# Shaping a helical minibinder for dihydrofolate reductase

A phenylalanine projects from a helix of dihydrofolate reductase, the folate-reducing enzyme, in a site bordered by loops bearing prolines and lysines. This patch, on an enzyme from Actinomycetota, was the target of an 81-residue minibinder. All structures and binding effects described here were computed, not measured.

Target sequence: MKLIAIAIVAANGVIGDGVDQPFKFSEDFARFKRVTMGHPLIMGRKTFDSMGLLPGRFSIVITRTPEKLDFPLDKKGTPRAIAVSSLEEAIGEASKRADVAYVLGGGQIYRAAMDYLDEIDLTEVPKDAEGTVTFPELGVQWQEVSREPRSEFDFVTYRRAL

Starting binder: QEQGSSSNKELLEALMDILEDLEDKLWFVKFMAKFYEHKAKKSDDEDEKEELKDIAEFLKNQIKNIKEFIAYLRAMIKKLQ

The binder's first helix lay across that phenylalanine, target F29, reaching from target K75 at one end to target K24 at the other. Each variant was made from, and compared with, the best design so far, called the reference. Replacements always refer to the binder.

## 1. M16I, E20M and F28Q

Together, these first-helix replacements left predicted binding about the same. I16 kept methionine's contact with target K75 but lost target D74, M20 reached target R80 as well as P55, and Q28 lay against target F29 as the phenylalanine had. An aromatic ring therefore seemed dispensable at position 28. The starting design remained the reference.

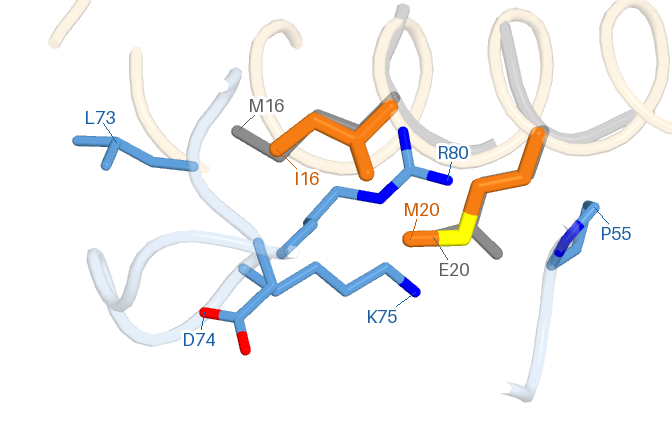
M16I and E20M near target P55, D74, K75 and R80, with old side chains gray, new ones orange and target residues blue. Each close-up shows one of several predicted models, with close polar atoms joined by dashes; the text goes by what most predictions agree on, which may be fewer bonds.

## 2. L19Y

The L19Y variant was predicted to bind much more weakly and was dropped. In the first helix, leucine had only grazed target R80, whereas tyrosine rested against target P72. Binder R74 also gained P72 and left the like-charged R80, while binder E20 lost target P55. The larger ring may have shifted the helix out of a better fit.

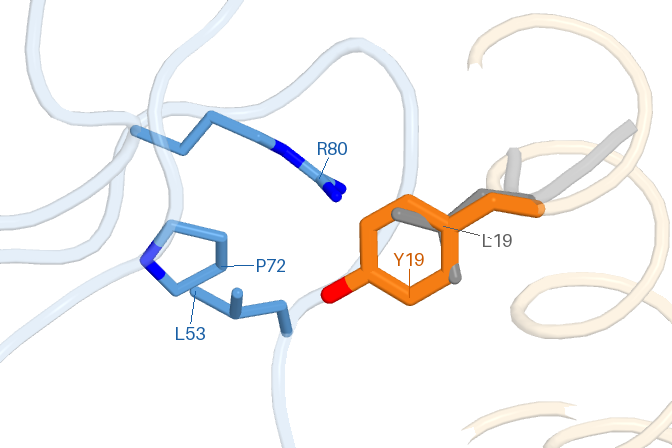
L19Y with target L53, P72 and R80.

## 3. E13D, F28D and K34G

This first-helix combination came out ahead in the prediction and became the reference. D13 settled against target K75, which glutamate had scarcely reached. Position 28 exchanged its contact with target F29 for a salt bridge to target K33. G34 gave up lysine's salt bridge to target D20 and most of its contact with target K24.

Placing short acidic side chains beside the target's lysines plausibly helped, but no replacement was tested alone, so the gain belonged to the set.

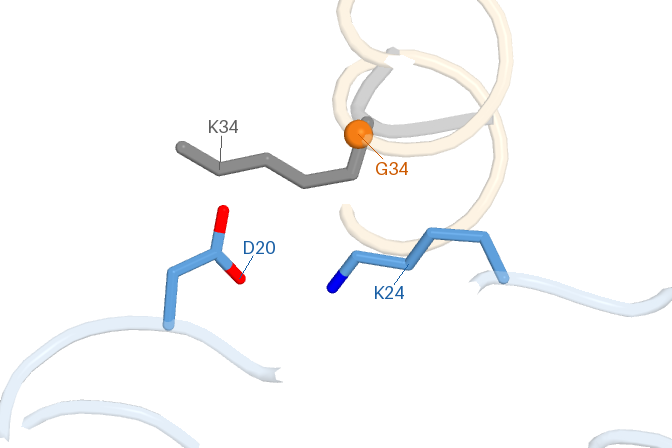
K34G with target D20 and K24.

## 4. M16L, D17Q and Q81F

These replacements were predicted to weaken binding greatly and were not kept. The variant could not be placed reliably on the target, leaving its new contacts unknown. In the reference, M16 had touched target D74 and K75, D17 had formed a salt bridge with K75, and the terminal Q81 had met target L73. Removing the charge at 17 was one possible cause, inseparable from the other changes.

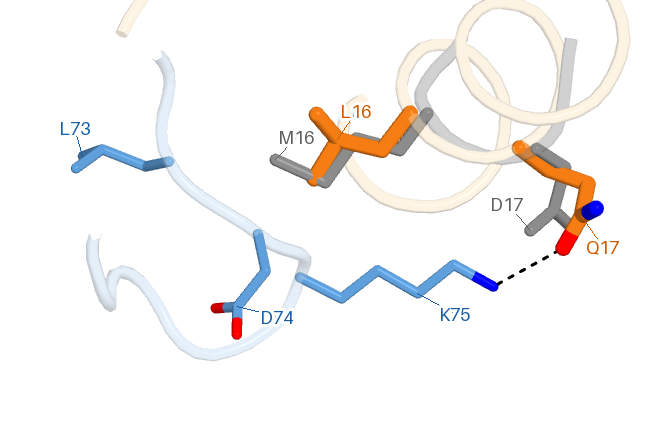
M16L and D17Q with target L73, D74 and K75.

## 5. E20R, F31W and R74V

The variant carrying E20R, F31W and R74V fell far behind in the prediction and was discarded. R20 still touched target P55, and W31 met target K24, F25, S26 and F29, just as phenylalanine had. V74, in the second helix, lost arginine's contact with target P72 and its proximity to target R80. Binder Q81 lost target L73, and binder K42 no longer sat near the like-charged target K127.

The contacts did not single out a cause. Tryptophan may have crowded its site, or R20 may have been unwelcome near target R80.

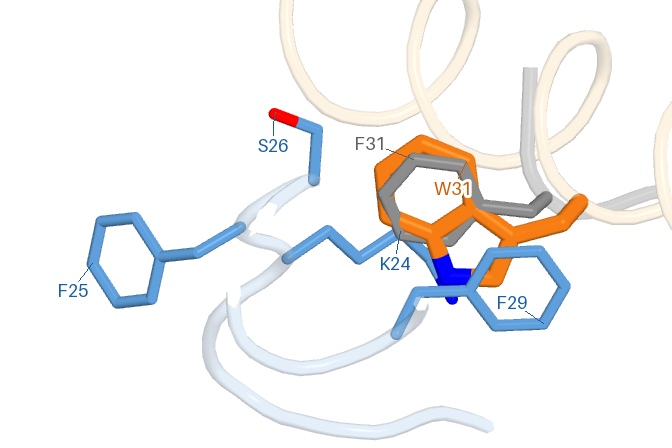
F31W with target K24, F25, S26 and F29.

## 6. H38Q

H38Q was predicted to strengthen binding, and the variant became the reference. Late in the first helix, histidine had touched target K24 and hydrogen-bonded to the backbone of target Q21. Glutamine bonded to the backbone of target Q21, P22 and K24 while lying against F23 and K24. Its flexible side chain ends in an amide that both donates and accepts hydrogen bonds, which probably matched this loop better than a rigid ring.

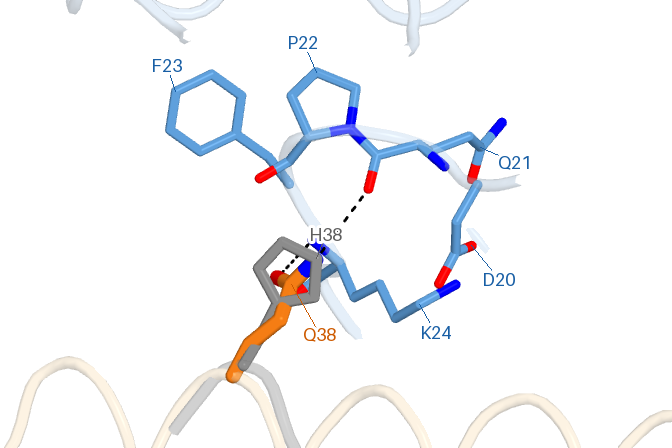
H38Q beside the target loop from D20 to K24.

## 7. W27F

With phenylalanine at position 27, the binder was predicted to bind more tightly, and this design took over as the reference. Tryptophan, midway along the first helix, had contacted target F29, F32, K33, M51, L54 and R57. Phenylalanine retained all but R57. The smaller ring presumably sat more comfortably in this mostly hydrophobic pocket, showing that a better predicted fit need not involve more neighbours.

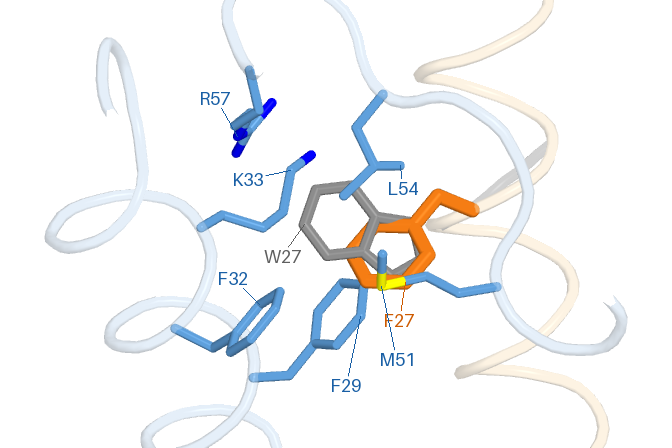
W27F among target F29, F32, K33, M51, L54 and R57.

## 8. M16I

On its own, M16I made no clear difference to predicted binding, so the reference stood. Isoleucine again kept target K75 and lost D74. Elsewhere, binder K9 gained a hydrogen bond to the K75 backbone and binder E20 a salt bridge to target R80, while binder E23 lost target P55. These small rearrangements may have offset one another.

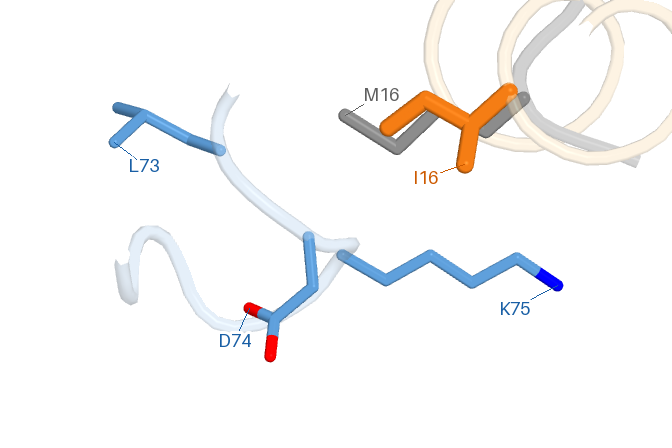
M16I with target L73, D74 and K75.

## 9. D54A

D54A came out level in the prediction and was not retained. Neither aspartate nor alanine at this second-helix position made lasting contact with the target, so the charge apparently contributed little.

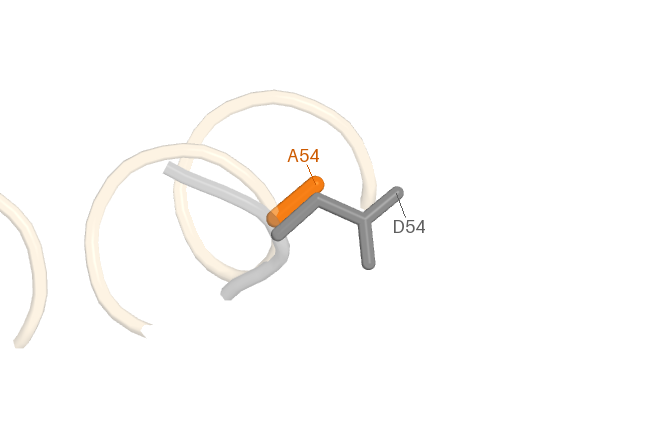
D54A, with no target residue close enough to draw.

## 10. I55L

Predicted binding was essentially unchanged by I55L, and isoleucine stayed. This exchange between similar hydrophobic side chains also lay in the second helix, and neither engaged the target.

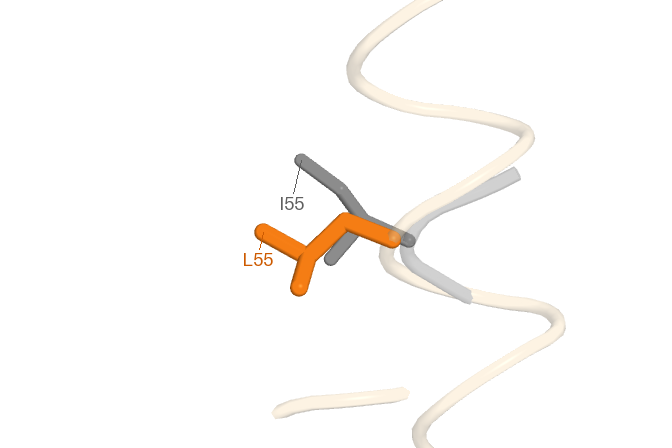
I55L, with no target residue near enough to show.

## 11. E20M

E20M alone neither strengthened nor weakened predicted binding appreciably, and glutamate was kept. Both side chains rested against target P55. That contact probably depended on the methylene groups they share rather than on charge.

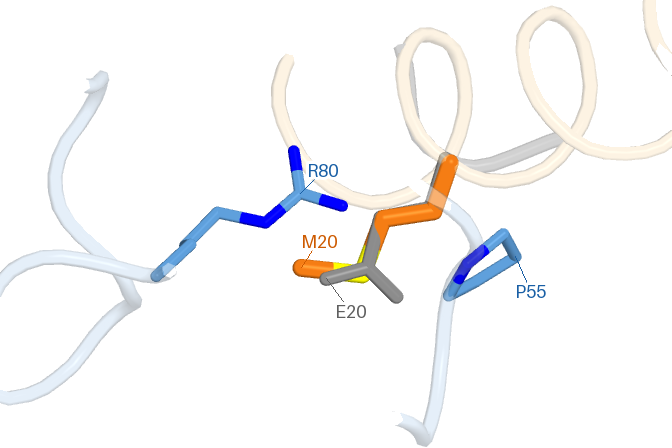
E20M with target P55 and R80.

## 12. F31L

The F31L variant was predicted to bind far more weakly and was rejected. Phenylalanine had nestled among target K24, F25, S26 and F29; with leucine, no dependable bound arrangement emerged. Because this replacement came alone, it identified position 31 as a likely anchor. Leucine is hydrophobic too, so the ring's size and flat shape probably mattered.

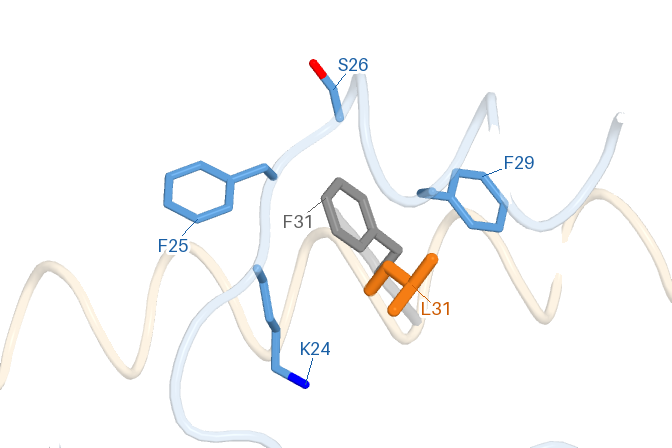
F31L with target K24, F25, S26 and F29.

## 13. K42N

K42N left the prediction much as it was, and the reference was unchanged. Lysine, near the end of the first helix, had only brushed target F23, and the shorter asparagine made no persistent contact. So marginal a contact seemed to be worth little.

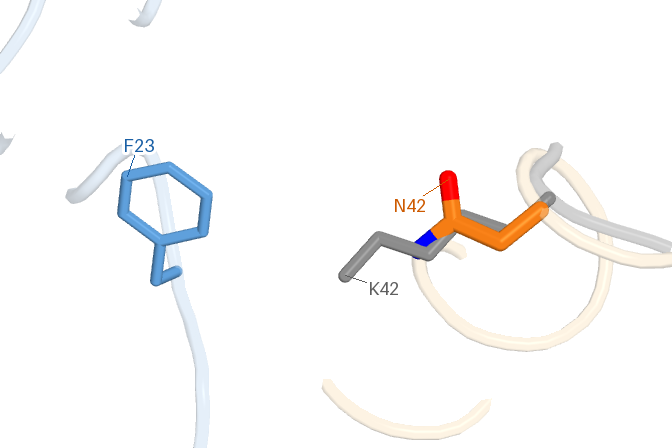
K42N with target F23.

## 14. A14N, E20M and Q62A

This combination was predicted to bind about as well as the reference and was set aside. Positions 14, in the first helix, and 62, in the second, stayed clear of the target before and after. M20 preserved the contact with target P55, although binder E23 lost its own, with no evident net cost.

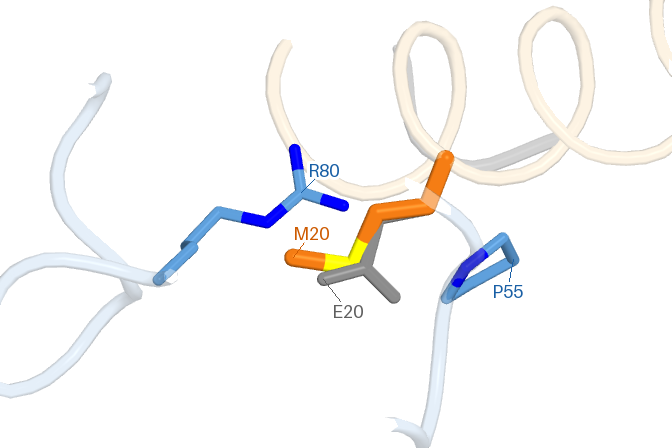
E20M with target P55 and R80.

## 15. S5T, M16I and E20M

These replacements came out even in the prediction and were not carried forward. Position 5, early in the first helix, engaged the target as neither serine nor threonine. I16 kept target K75 but not D74, M20 touched target P55 and R80, and binder R74 no longer lay near R80. The result agreed with the separate tests of M16I and E20M.

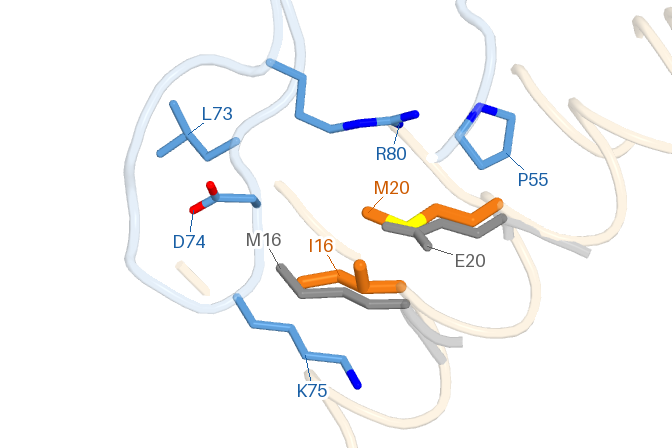
M16I and E20M with target P55, L73, D74, K75 and R80.

## 16. E50A

E50A had no appreciable effect on predicted binding, and the reference stood. Neither glutamate nor alanine at this second-helix position held a contact with the target.

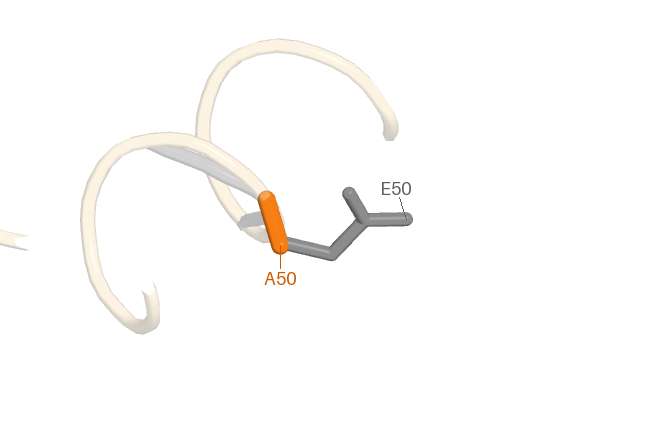
E50A, with no target residue within drawing range.

## The best design

The best design was variant 7, carrying E13D, W27F, F28D, K34G and H38Q. It was predicted to bind much more tightly than the starting design, with a confidently modelled interface.

Final binder: QEQGSSSNKELLDALMDILEDLEDKLFDVKFMAGFYEQKAKKSDDEDEKEELKDIAEFLKNQIKNIKEFIAYLRAMIKKLQ

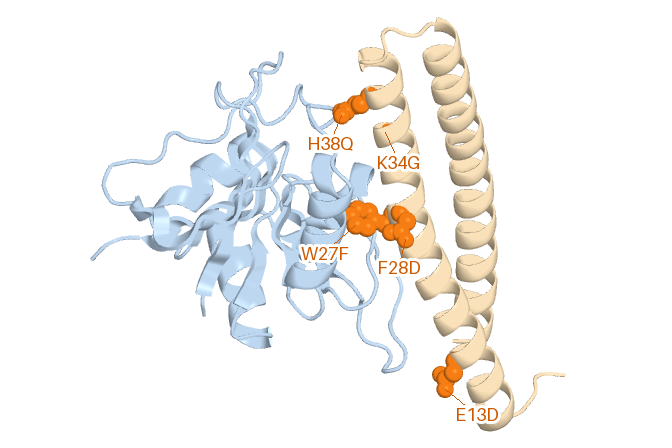
The final complex, with the target pale blue, the binder pale orange and side chains that differ from the start as orange spheres.

## What this target wants from a binder

The predictions favored a helix presenting phenylalanines on either side of target F29: binder F27 in the pocket formed with target F32, M51 and L54, and binder F31 against target K24 to S26. At position 38 they favored glutamine, whose amide could bond to the backbone of the target's Q21 to K24 loop.

Around this core, the best model paired acidic binder residues with basic target ones: D13 and D17 with K75, D24 and D28 with K33, and E23 with R80. Their individual contributions were not isolated. Position 16 accepted methionine or isoleucine and position 20 glutamate or methionine, while changes away from the interface brought no predicted gain.

The predictions disfavored leucine at 31 and tyrosine at 19, and rated tryptophan below phenylalanine at 27. The combinations M16L, D17Q and Q81F, and E20R, F31W and R74V, were also strongly disfavored, although neither loss could be traced to a single replacement.